# Side-chain replacements in a nanobody against endoribonuclease YbeY

The target was endoribonuclease YbeY from Piscirickettsia salmonis.

Target sequence: MNANTALALDIEFQNGLSLSANSSDTLSMGLPSEETMSRWIEYALRGRRQAAELCVRIVEKDEIHALNATYRHKDQPTNVLSFPAELPKELKSPLLGDIVICKAVVEQEAIEQDKLLEAHWAHMLVHGVLHLLGFDHIDDEDADVMEALEIDILSQLGYANPYQQKEVSPV

Starting nanobody, numbered sequentially along the chain: QVQLAESGGGLVQPGGSLRLSCSASGGISSLRALGWYRQAPGKQRELVASITGLRSGTTNYADSVKGRFTISRDNVEKRVYLEMNNLKPEDTAVYYCNAKEFLFQYWGQGTQVTVSS

A model of the two together, with the target as the first chain:
């Protein structure tokens, strides 16, 4: 991988689940591998950054519920939260911030929405990274831009459009 | 509780050197976002240097200290350092260690650096 085309990516993965299995058990815990999650994050950053540093923490419902209530004022669990770093912008630091993602909510949503679990994980991580980059979906115009990016990134990774809410092909 | 403690400040003549140290204790899980800030009398607190990234150790410096100051860290001992060389009266300030971990930003109590003839 040559330096002129390669993203310099430094990701800290933290396991915030109540029972930590040994290091060989990420798949038995139903988690994507760190290599797989790094690939998803790389694709979300490709063409947008030359270097990035972030933390991804995988948590239970209680932890993300407390964070959502404290920092988003929503007293409920959620799937993913992004917390951008607050370093001065003139430094042009590669530090993006932190992503907190709730395993149980991602799994429940995949079942409820009839999505492949791996694809839903990919969507949530891509979504979280775009938030760290400053994209937002609060109003309709910003949501259209962010969703189009998510669709494009996920398509490059080989995943279907996550915003297709109904089957369009009968049978 | 994460606690940060600075040491190494003091009085030094212009052109002199000091080495600031900051120790982190109380359950910090990583040292991937560390910095030194300073606040001179009558001025706002400003970033002096940062070191980021779990493995990369990316450093950034304020223009006013480039080439004179060096930030480093020891992830095993949970310490961050600021080597300050060729000190100038304009470097006089209280220097603060800072760590960012997830949602939290932690600050030390500060250590006075005075550069005076």
């Amino acid at each position: 991988m040559n330096a002129n085309t390669a993203l310099a990516l430094d990701i800290e993965f933290q396991n915030g689940l109540s029972l930590s299995a040994n290091s060989s058990d990420t798949l038995s815990m139903g988690l994507p591998s760190e290599e797989t999650m790094s690939r998803w994050i790389e694709y979300a950053l490709r063409g947008r950054r030359q270097a990035a540093e972030l933390c991804v923490r995988i948590v239970e419902k209680d932890e993300i519920h407390a964070l959502n209530a404290t920092y988003r004022h929503k007293d409920q669990p959620t799937n993913v939260l992004s917390f951008p770093a607050e370093l001065p912008k003139e430094l042009k630091s590669p530090l993006l911030g932190d992503i907190v993602i709730c395993k149980a909510v991602v799994e429940q949503e995949a079942i409820e929405q009839d999505k492949l679990l791996e694809a839903h994980w990919a969507h949530m991580l891509v979504h979280g990274v775009l938030h760290l980059l400053g994209f937002d979906h609060i109003d309709d115009e910003d949501a259209d831009v962010m969703e189009a990016l998510e669709i494009d990134i996920l398509s490059q990774l080989g995943y279907a459009n996550p915003y297709q809410q109904k089957e369009v092909s009968p049978v | 509780q994460v606690q940060l403690a600075e040491s190494g400040g003091g009085l030094v003549q212009p052109g002199g050197s000091l080495r600031l140290s900051c120790s982190a204790s109380g359950g910090i899980s990583s040292l991937r976002a560390l910095g030194w800030y300073r606040q001179a009398p009558g001025k706002q607190r400003e970033l002096v240097a940062s070191i980021t990234g779990l493995r990369s150790g990316t450093t950034n410096y304020a223009d006013s200290v480039k080439g004179r100051f060096t930030i480093s860290r020891d992830n095993v001992e949970k310490r961050v350092y600021l080597e300050m060389n060729n000190l100038k009266p304009e470097d006089t300030a209280v220097y603060y260690c800072n760590a960012k971990e997830f949602l939290f930003q932690y600050w030390g109590q500060g250590t006075q650096v005075t550069v005076s003839s």

Every structure and every effect on binding described here came from computation rather than experiment.

1. Phenylalanine in place of Leu54, in the nanobody's CDR2, gave a predicted loss. Leucine had rested against the target's Glu12, and the ring also reached the target's Asp10, Glu53 and Leu54. However, nanobody Arg55 and Ser56 lost their backbone hydrogen bonds to Asp10, suggesting that the extra bulk disturbed the loop. The starting design remained the template, the best design so far.

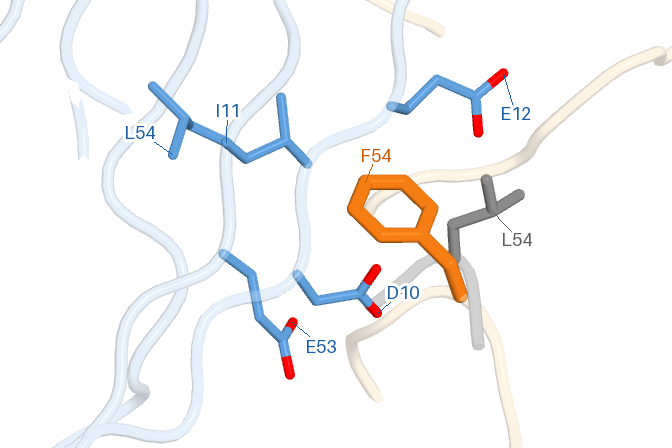
Phenylalanine (orange) in place of Leu54 (gray), with target Asp10, Glu12, Glu53 and Leu54 (blue). Throughout, dashed lines are the polar contacts of just the one model drawn; the discussion ignores those that don't recur across predictions.

2. Asparagine in place of Ser30 in CDR1, with valine in place of Phe102 in CDR3, was predicted to be severely damaging. Ser30 had hydrogen-bonded to target Glu12, while Phe102 had lain against target Gln14, Cys55, Arg57 and Asp98. The mutant could not be placed reliably on the target. Valine would cover less surface than the ring, but neither replacement could be blamed individually.

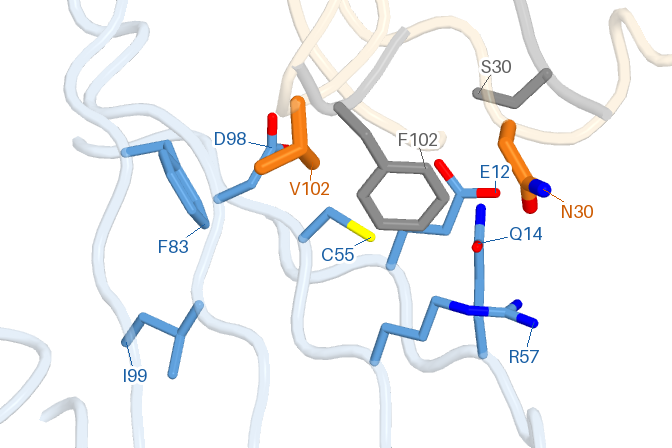
Valine in place of Phe102 and asparagine in place of Ser30, overlaid on the template's pose, with target Glu12, Gln14, Cys55, Arg57 and Asp98.

3. Isoleucine in place of Leu103, in CDR3, brought a large predicted loss. Leucine had met a hydrophobic patch formed by target Leu67, Tyr71 and Phe83, whereas the mutant had no dependable pose. Because the two side chains are isomers, shape probably mattered here as well as hydrophobicity.

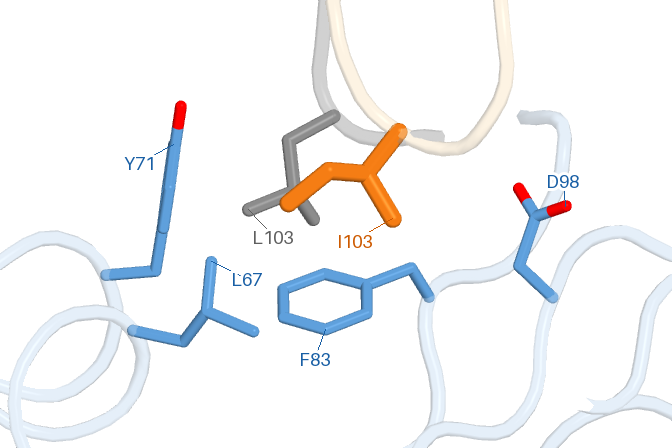
Isoleucine in place of Leu103, with target Leu67, Tyr71, Phe83 and Asp98.

4. Isoleucine in place of Ser29, in CDR1, was predicted to be damaging. Serine had hydrogen-bonded to target Gln14, which the nonpolar isoleucine only grazed. The nanobody shifted, and its Ser30 lost a hydrogen bond to target Glu12. A small polar side chain appeared better suited to this polar strand.

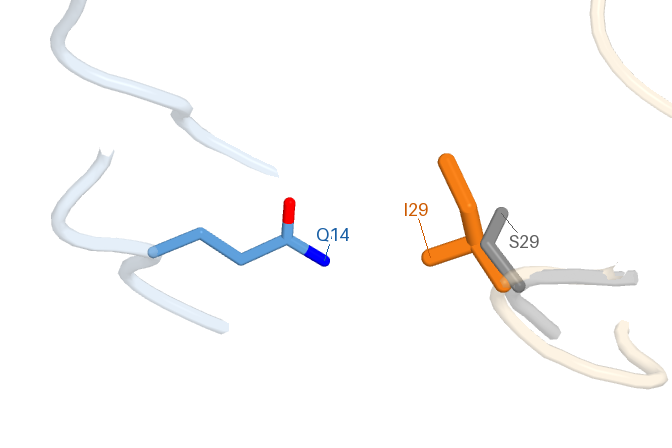
Isoleucine in place of Ser29, with target Gln14 and the template overlaid on the new pose.

5. With phenylalanine in place of Ser30, the result was a predicted loss. The hydrogen bond to target Glu12 disappeared, and the ring found no lasting partner. In the shifted pose, nanobody Arg32 also lost its salt bridge to Glu12, so the cost plausibly lay in loosening CDR1's hold on that carboxylate.

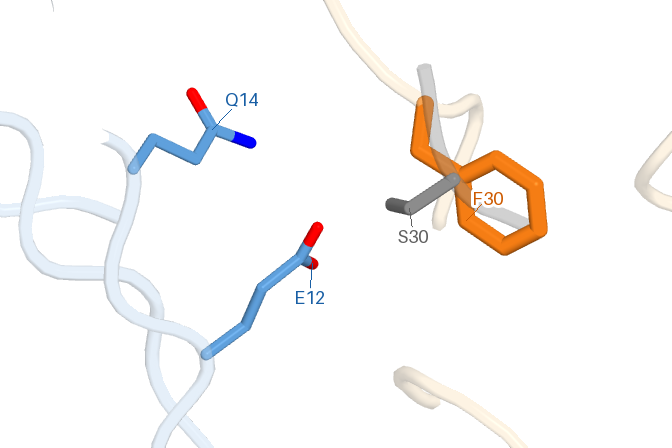
Phenylalanine in place of Ser30, with target Glu12 and Gln14.

6. Threonine in place of Ile28 in CDR1, with serine in place of Thr52 in CDR2, produced a predicted gain. Ile28 had made no consistent contact, and Thr28 merely brushed target Glu12. Thr52 had hydrogen-bonded to target Glu53 and touched Leu95, while the smaller serine sat against target Pro94. As the pose moved, some packing on Glu12 was lost, but nanobody Ser30 gained a backbone hydrogen bond to it. Either replacement might have been responsible, and both entered the template.

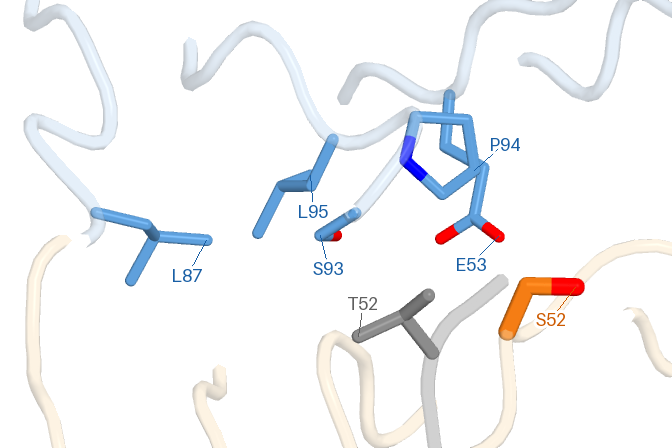
Serine in place of Thr52, with target Glu53, Leu87, Ser93, Pro94 and Leu95.

7. Leucine in place of Ser50 in CDR2, with phenylalanine in place of Leu103, led to a large predicted loss. Ser50 had touched target Leu91 and hydrogen-bonded to its backbone; leucine, lacking a hydroxyl, only skimmed target Leu87. Phe103 retained contact with target Phe83 but lost the packing and backbone hydrogen bond that Leu103 made with target Asp98 in this template. Both positions gave up polar bonds, and either could have mattered.

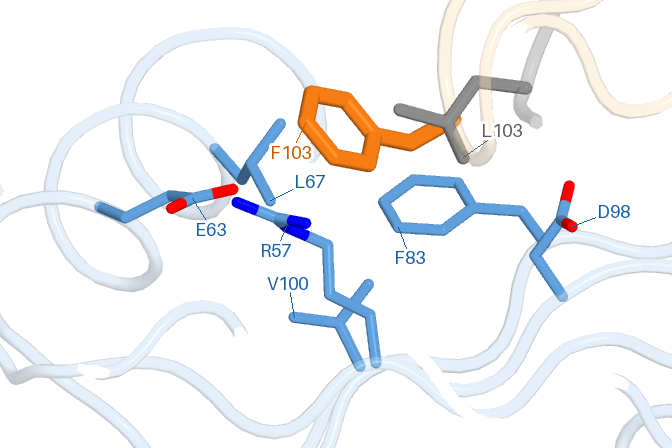
Phenylalanine in place of Leu103, with target Arg57, Leu67, Phe83 and Asp98.

8. Leucine in place of Ala33, in CDR1, was predicted to be tolerated, with essentially no change. Alanine had lightly touched target Leu87, Leu91, Ser93 and Leu95, and leucine settled against Leu87. The pose shifted, with gains and losses elsewhere that apparently balanced. The template kept alanine.

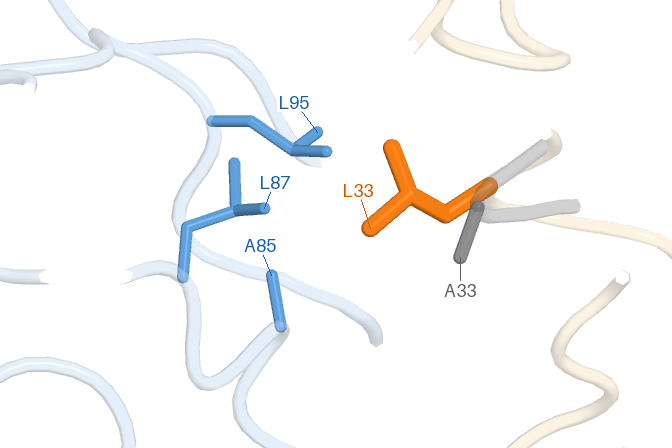
Leucine in place of Ala33, with target Ala85, Leu87 and Leu95 and the template overlaid on the new pose.

9. Arginine in place of Leu103 was predicted to be damaging. It lay against target Tyr71 and Phe83 but gave up leucine's contacts with target Asp98, and the pose shifted. Its positive charge also came near target Arg72, where repulsion probably added to the cost.

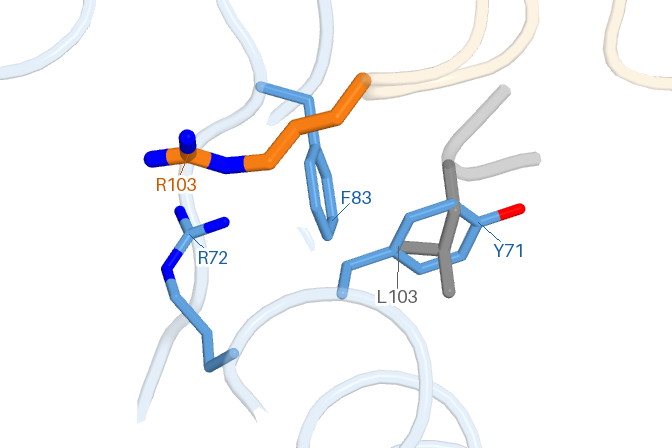
Arginine in place of Leu103, with target Tyr71, Arg72 and Phe83 and the template overlaid on the new pose.

10. Valine in place of Phe104, in CDR3, caused a large predicted loss. Both side chains made only glancing contact with target Tyr71, so their own contacts did not explain the result. The nanobody moved, losing hydrogen bonds from its Ser29 and Ser30, which hinted that the ring had supported the binding geometry indirectly.

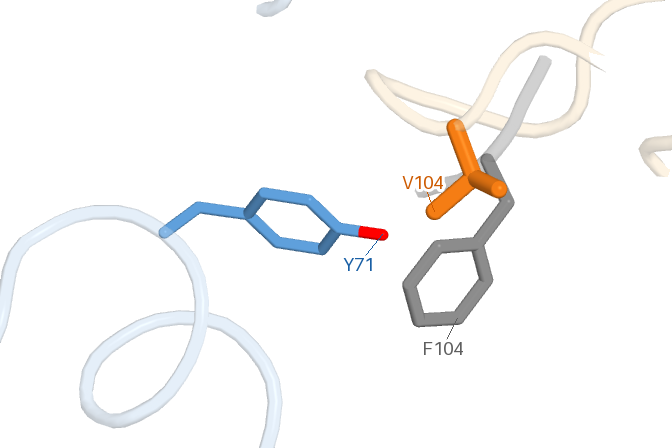
Valine in place of Phe104, with target Tyr71 and the template overlaid on the new pose.

11. Lysine in place of Arg55, in CDR2, yielded a predicted gain. The positive charge was preserved, and neither residue engaged the target consistently. Nanobody Leu54 lost its packing against target Asp10 and a backbone hydrogen bond to target Glu53, so the contacts left the gain unexplained. Lys55 joined Thr28 and Ser52 in the template.

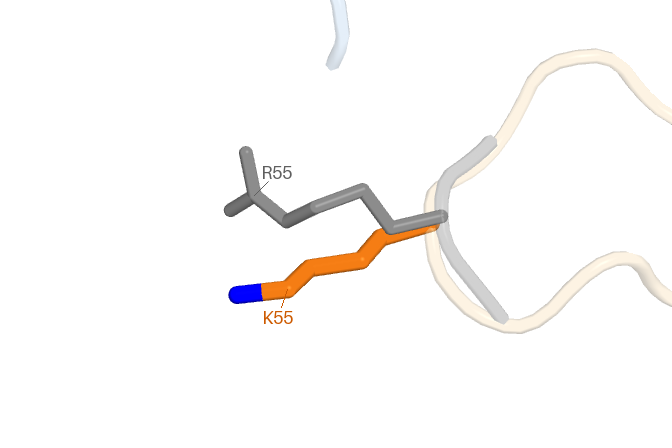
Lysine in place of Arg55, with no target residue near enough to be drawn.

12. Lysine in place of Ser29 was predicted to be strongly damaging. The hydrogen bond to target Gln14 was lost, as with isoleucine, and a positive charge now approached target Arg57. In the shifted pose, nanobody Arg32 exchanged salt bridges with target Asp10 and Glu53 for one with Asp98. Repulsion may have compounded the loss of the serine's bond.

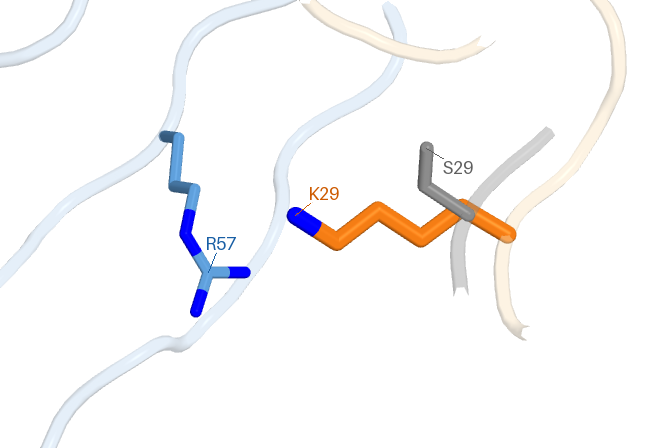
Lysine in place of Ser29, with target Arg57 and the template overlaid on the new pose.

13. Threonine in place of Ser52, a reversion, together with tyrosine in place of Leu103, gave a large predicted loss. Thr52 left target Pro94 to touch Leu87 and hydrogen-bond to Ser93. Tyr103 met target Tyr71 and Phe83 but lacked leucine's hold on Asp98. The ring may have been too bulky, although its effect could not be separated from the reversion.

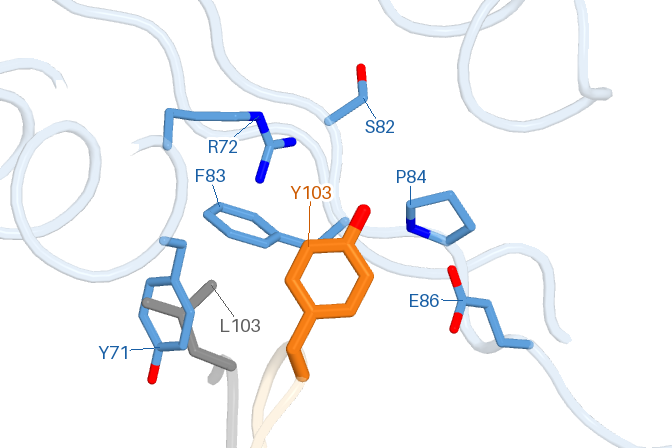
Tyrosine in place of Leu103, with target Tyr71, Arg72, Phe83 and Pro84 and the template overlaid on the new pose.

14. A mutant with arginine in place of Thr28 and serine in place of Leu54 showed a predicted loss. Thr28 had no regular partner in this template; arginine formed a salt bridge with target Glu63 but also lay against the like-charged target Arg57. Ser54 touched target Glu53 and made a backbone hydrogen bond to it, while giving up leucine's contacts with target Ala8 and Pro94. Repulsion, reduced nonpolar contact or both may have outweighed the new bonds.

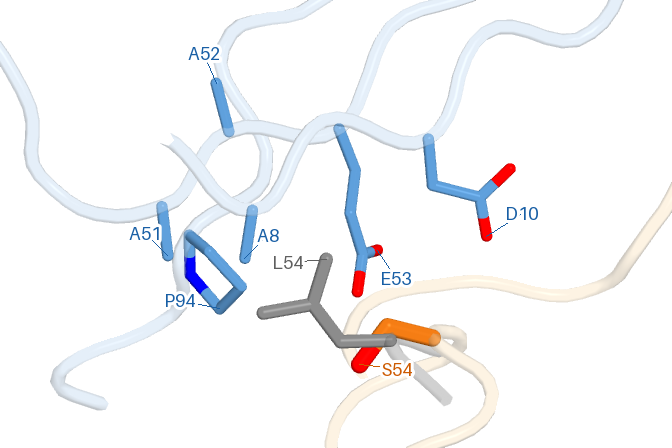
Serine in place of the nanobody's Leu54, with target Ala8, Asp10, Glu53 and Pro94.

15. Threonine in place of Ser29, with phenylalanine in place of Leu103, was predicted to be severely damaging. Despite its hydroxyl, Thr29 did not keep the bond to target Gln14. Phe103 left target Asp98 and lay among Tyr71, Arg72, Phe83 and Pro84. The whole nanobody took a different pose, which could not be traced to one replacement.

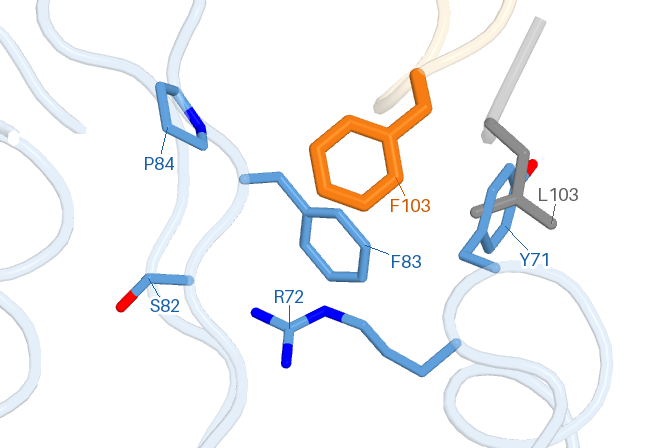
Phenylalanine in place of Leu103, with target Tyr71, Arg72, Phe83 and Pro84 and the template overlaid on the new pose.

16. Arginine in place of Leu103, now on the template carrying Lys55, resulted in a large predicted loss. The nanobody sat differently, with arginine touching target Tyr71 instead of Phe83 and Asp98. Its charge again lay near target Arg72, reinforcing the inference that this patch disfavored a cation.

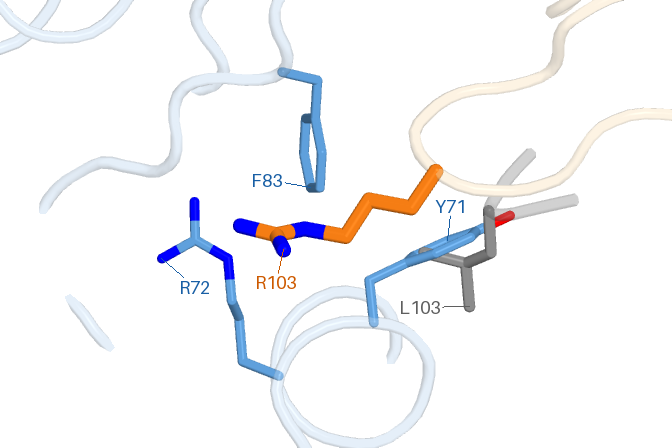
Arginine in place of Leu103, with target Tyr71, Arg72 and Phe83 and the template overlaid on the new pose.

17. Aspartate in place of Ser50, with tyrosine in place of Phe104, was predicted to be highly damaging. Serine's packing and hydrogen bond with target Leu91 vanished, as did the ring's faint contact with target Tyr71, and neither new residue found a stable partner in the shifted pose. A carboxylate cannot donate a hydrogen bond as serine can, which offered one explanation, but tyrosine's added hydroxyl may also have contributed.

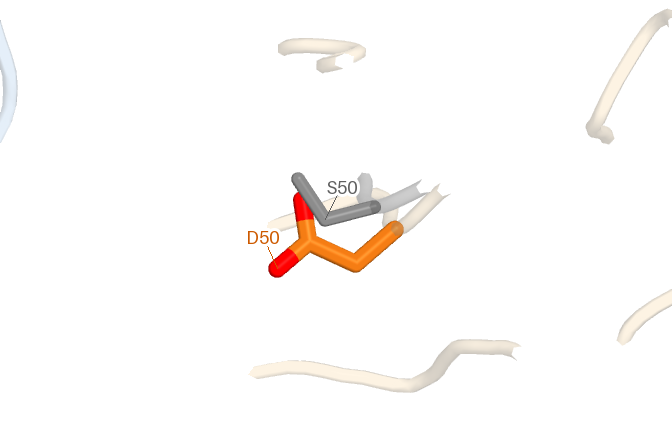
Aspartate in place of Ser50, with the template overlaid on the new pose and no target residue near enough to be drawn.

The best design was mutant 11, with threonine in place of Ile28, serine in place of Thr52 and lysine in place of Arg55. It showed a large predicted gain over the start, and its interface was modelled with confidence.

Final sequence: QVQLAESGGGLVQPGGSLRLSCSASGGTSSLRALGWYRQAPGKQRELVASISGLKSGTTNYADSVKGRFTISRDNVEKRVYLEMNNLKPEDTAVYYCNAKEFLFQYWGQGTQVTVSS

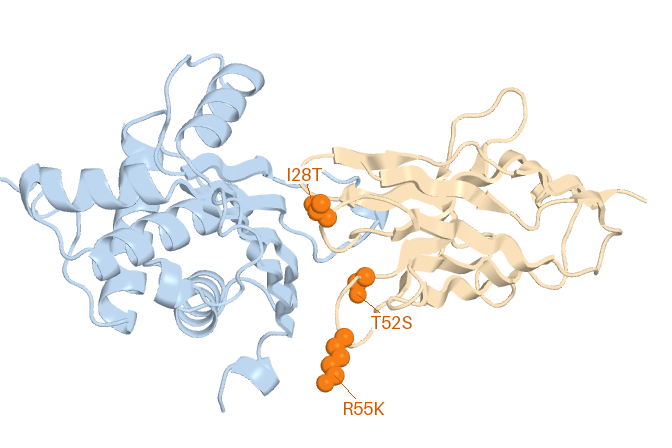
The final complex, with the target pale blue, the nanobody pale orange and the side chains that differ from the start as orange spheres.

The predictions favored a polar CDR1 facing the target's acidic strands. Small hydroxyl side chains at nanobody positions 29 and 30 hydrogen-bonded to target Gln14 and Glu12, respectively, while the nanobody's Arg32 formed salt bridges with target Asp10, Glu12 and Glu53. In CDR2 they favored serines at 50 and 52, against target Leu91 and Pro94, although neither position was changed alone, and a medium-sized aliphatic leucine at 54 that reached target Ala8 and Pro94. Framework Leu47 and Asn60 held the adjoining target stretch from Glu90 to Lys92. Lysine was preferred to arginine at nanobody position 55, for no evident reason.

In CDR3, the favored design kept aromatic Phe102 across target Cys55, Arg57, Asp98 and Val100, Leu103 against target Phe83 and Asp98, and Phe104 despite its scant contact. Every mutant that replaced Leu103 fared worse. The predictions argued against large nonpolar side chains at nanobody positions 29 and 30, phenylalanine at 54, isoleucine at 103, valine at 104, and positive charges placed beside the target's Arg57 or Arg72.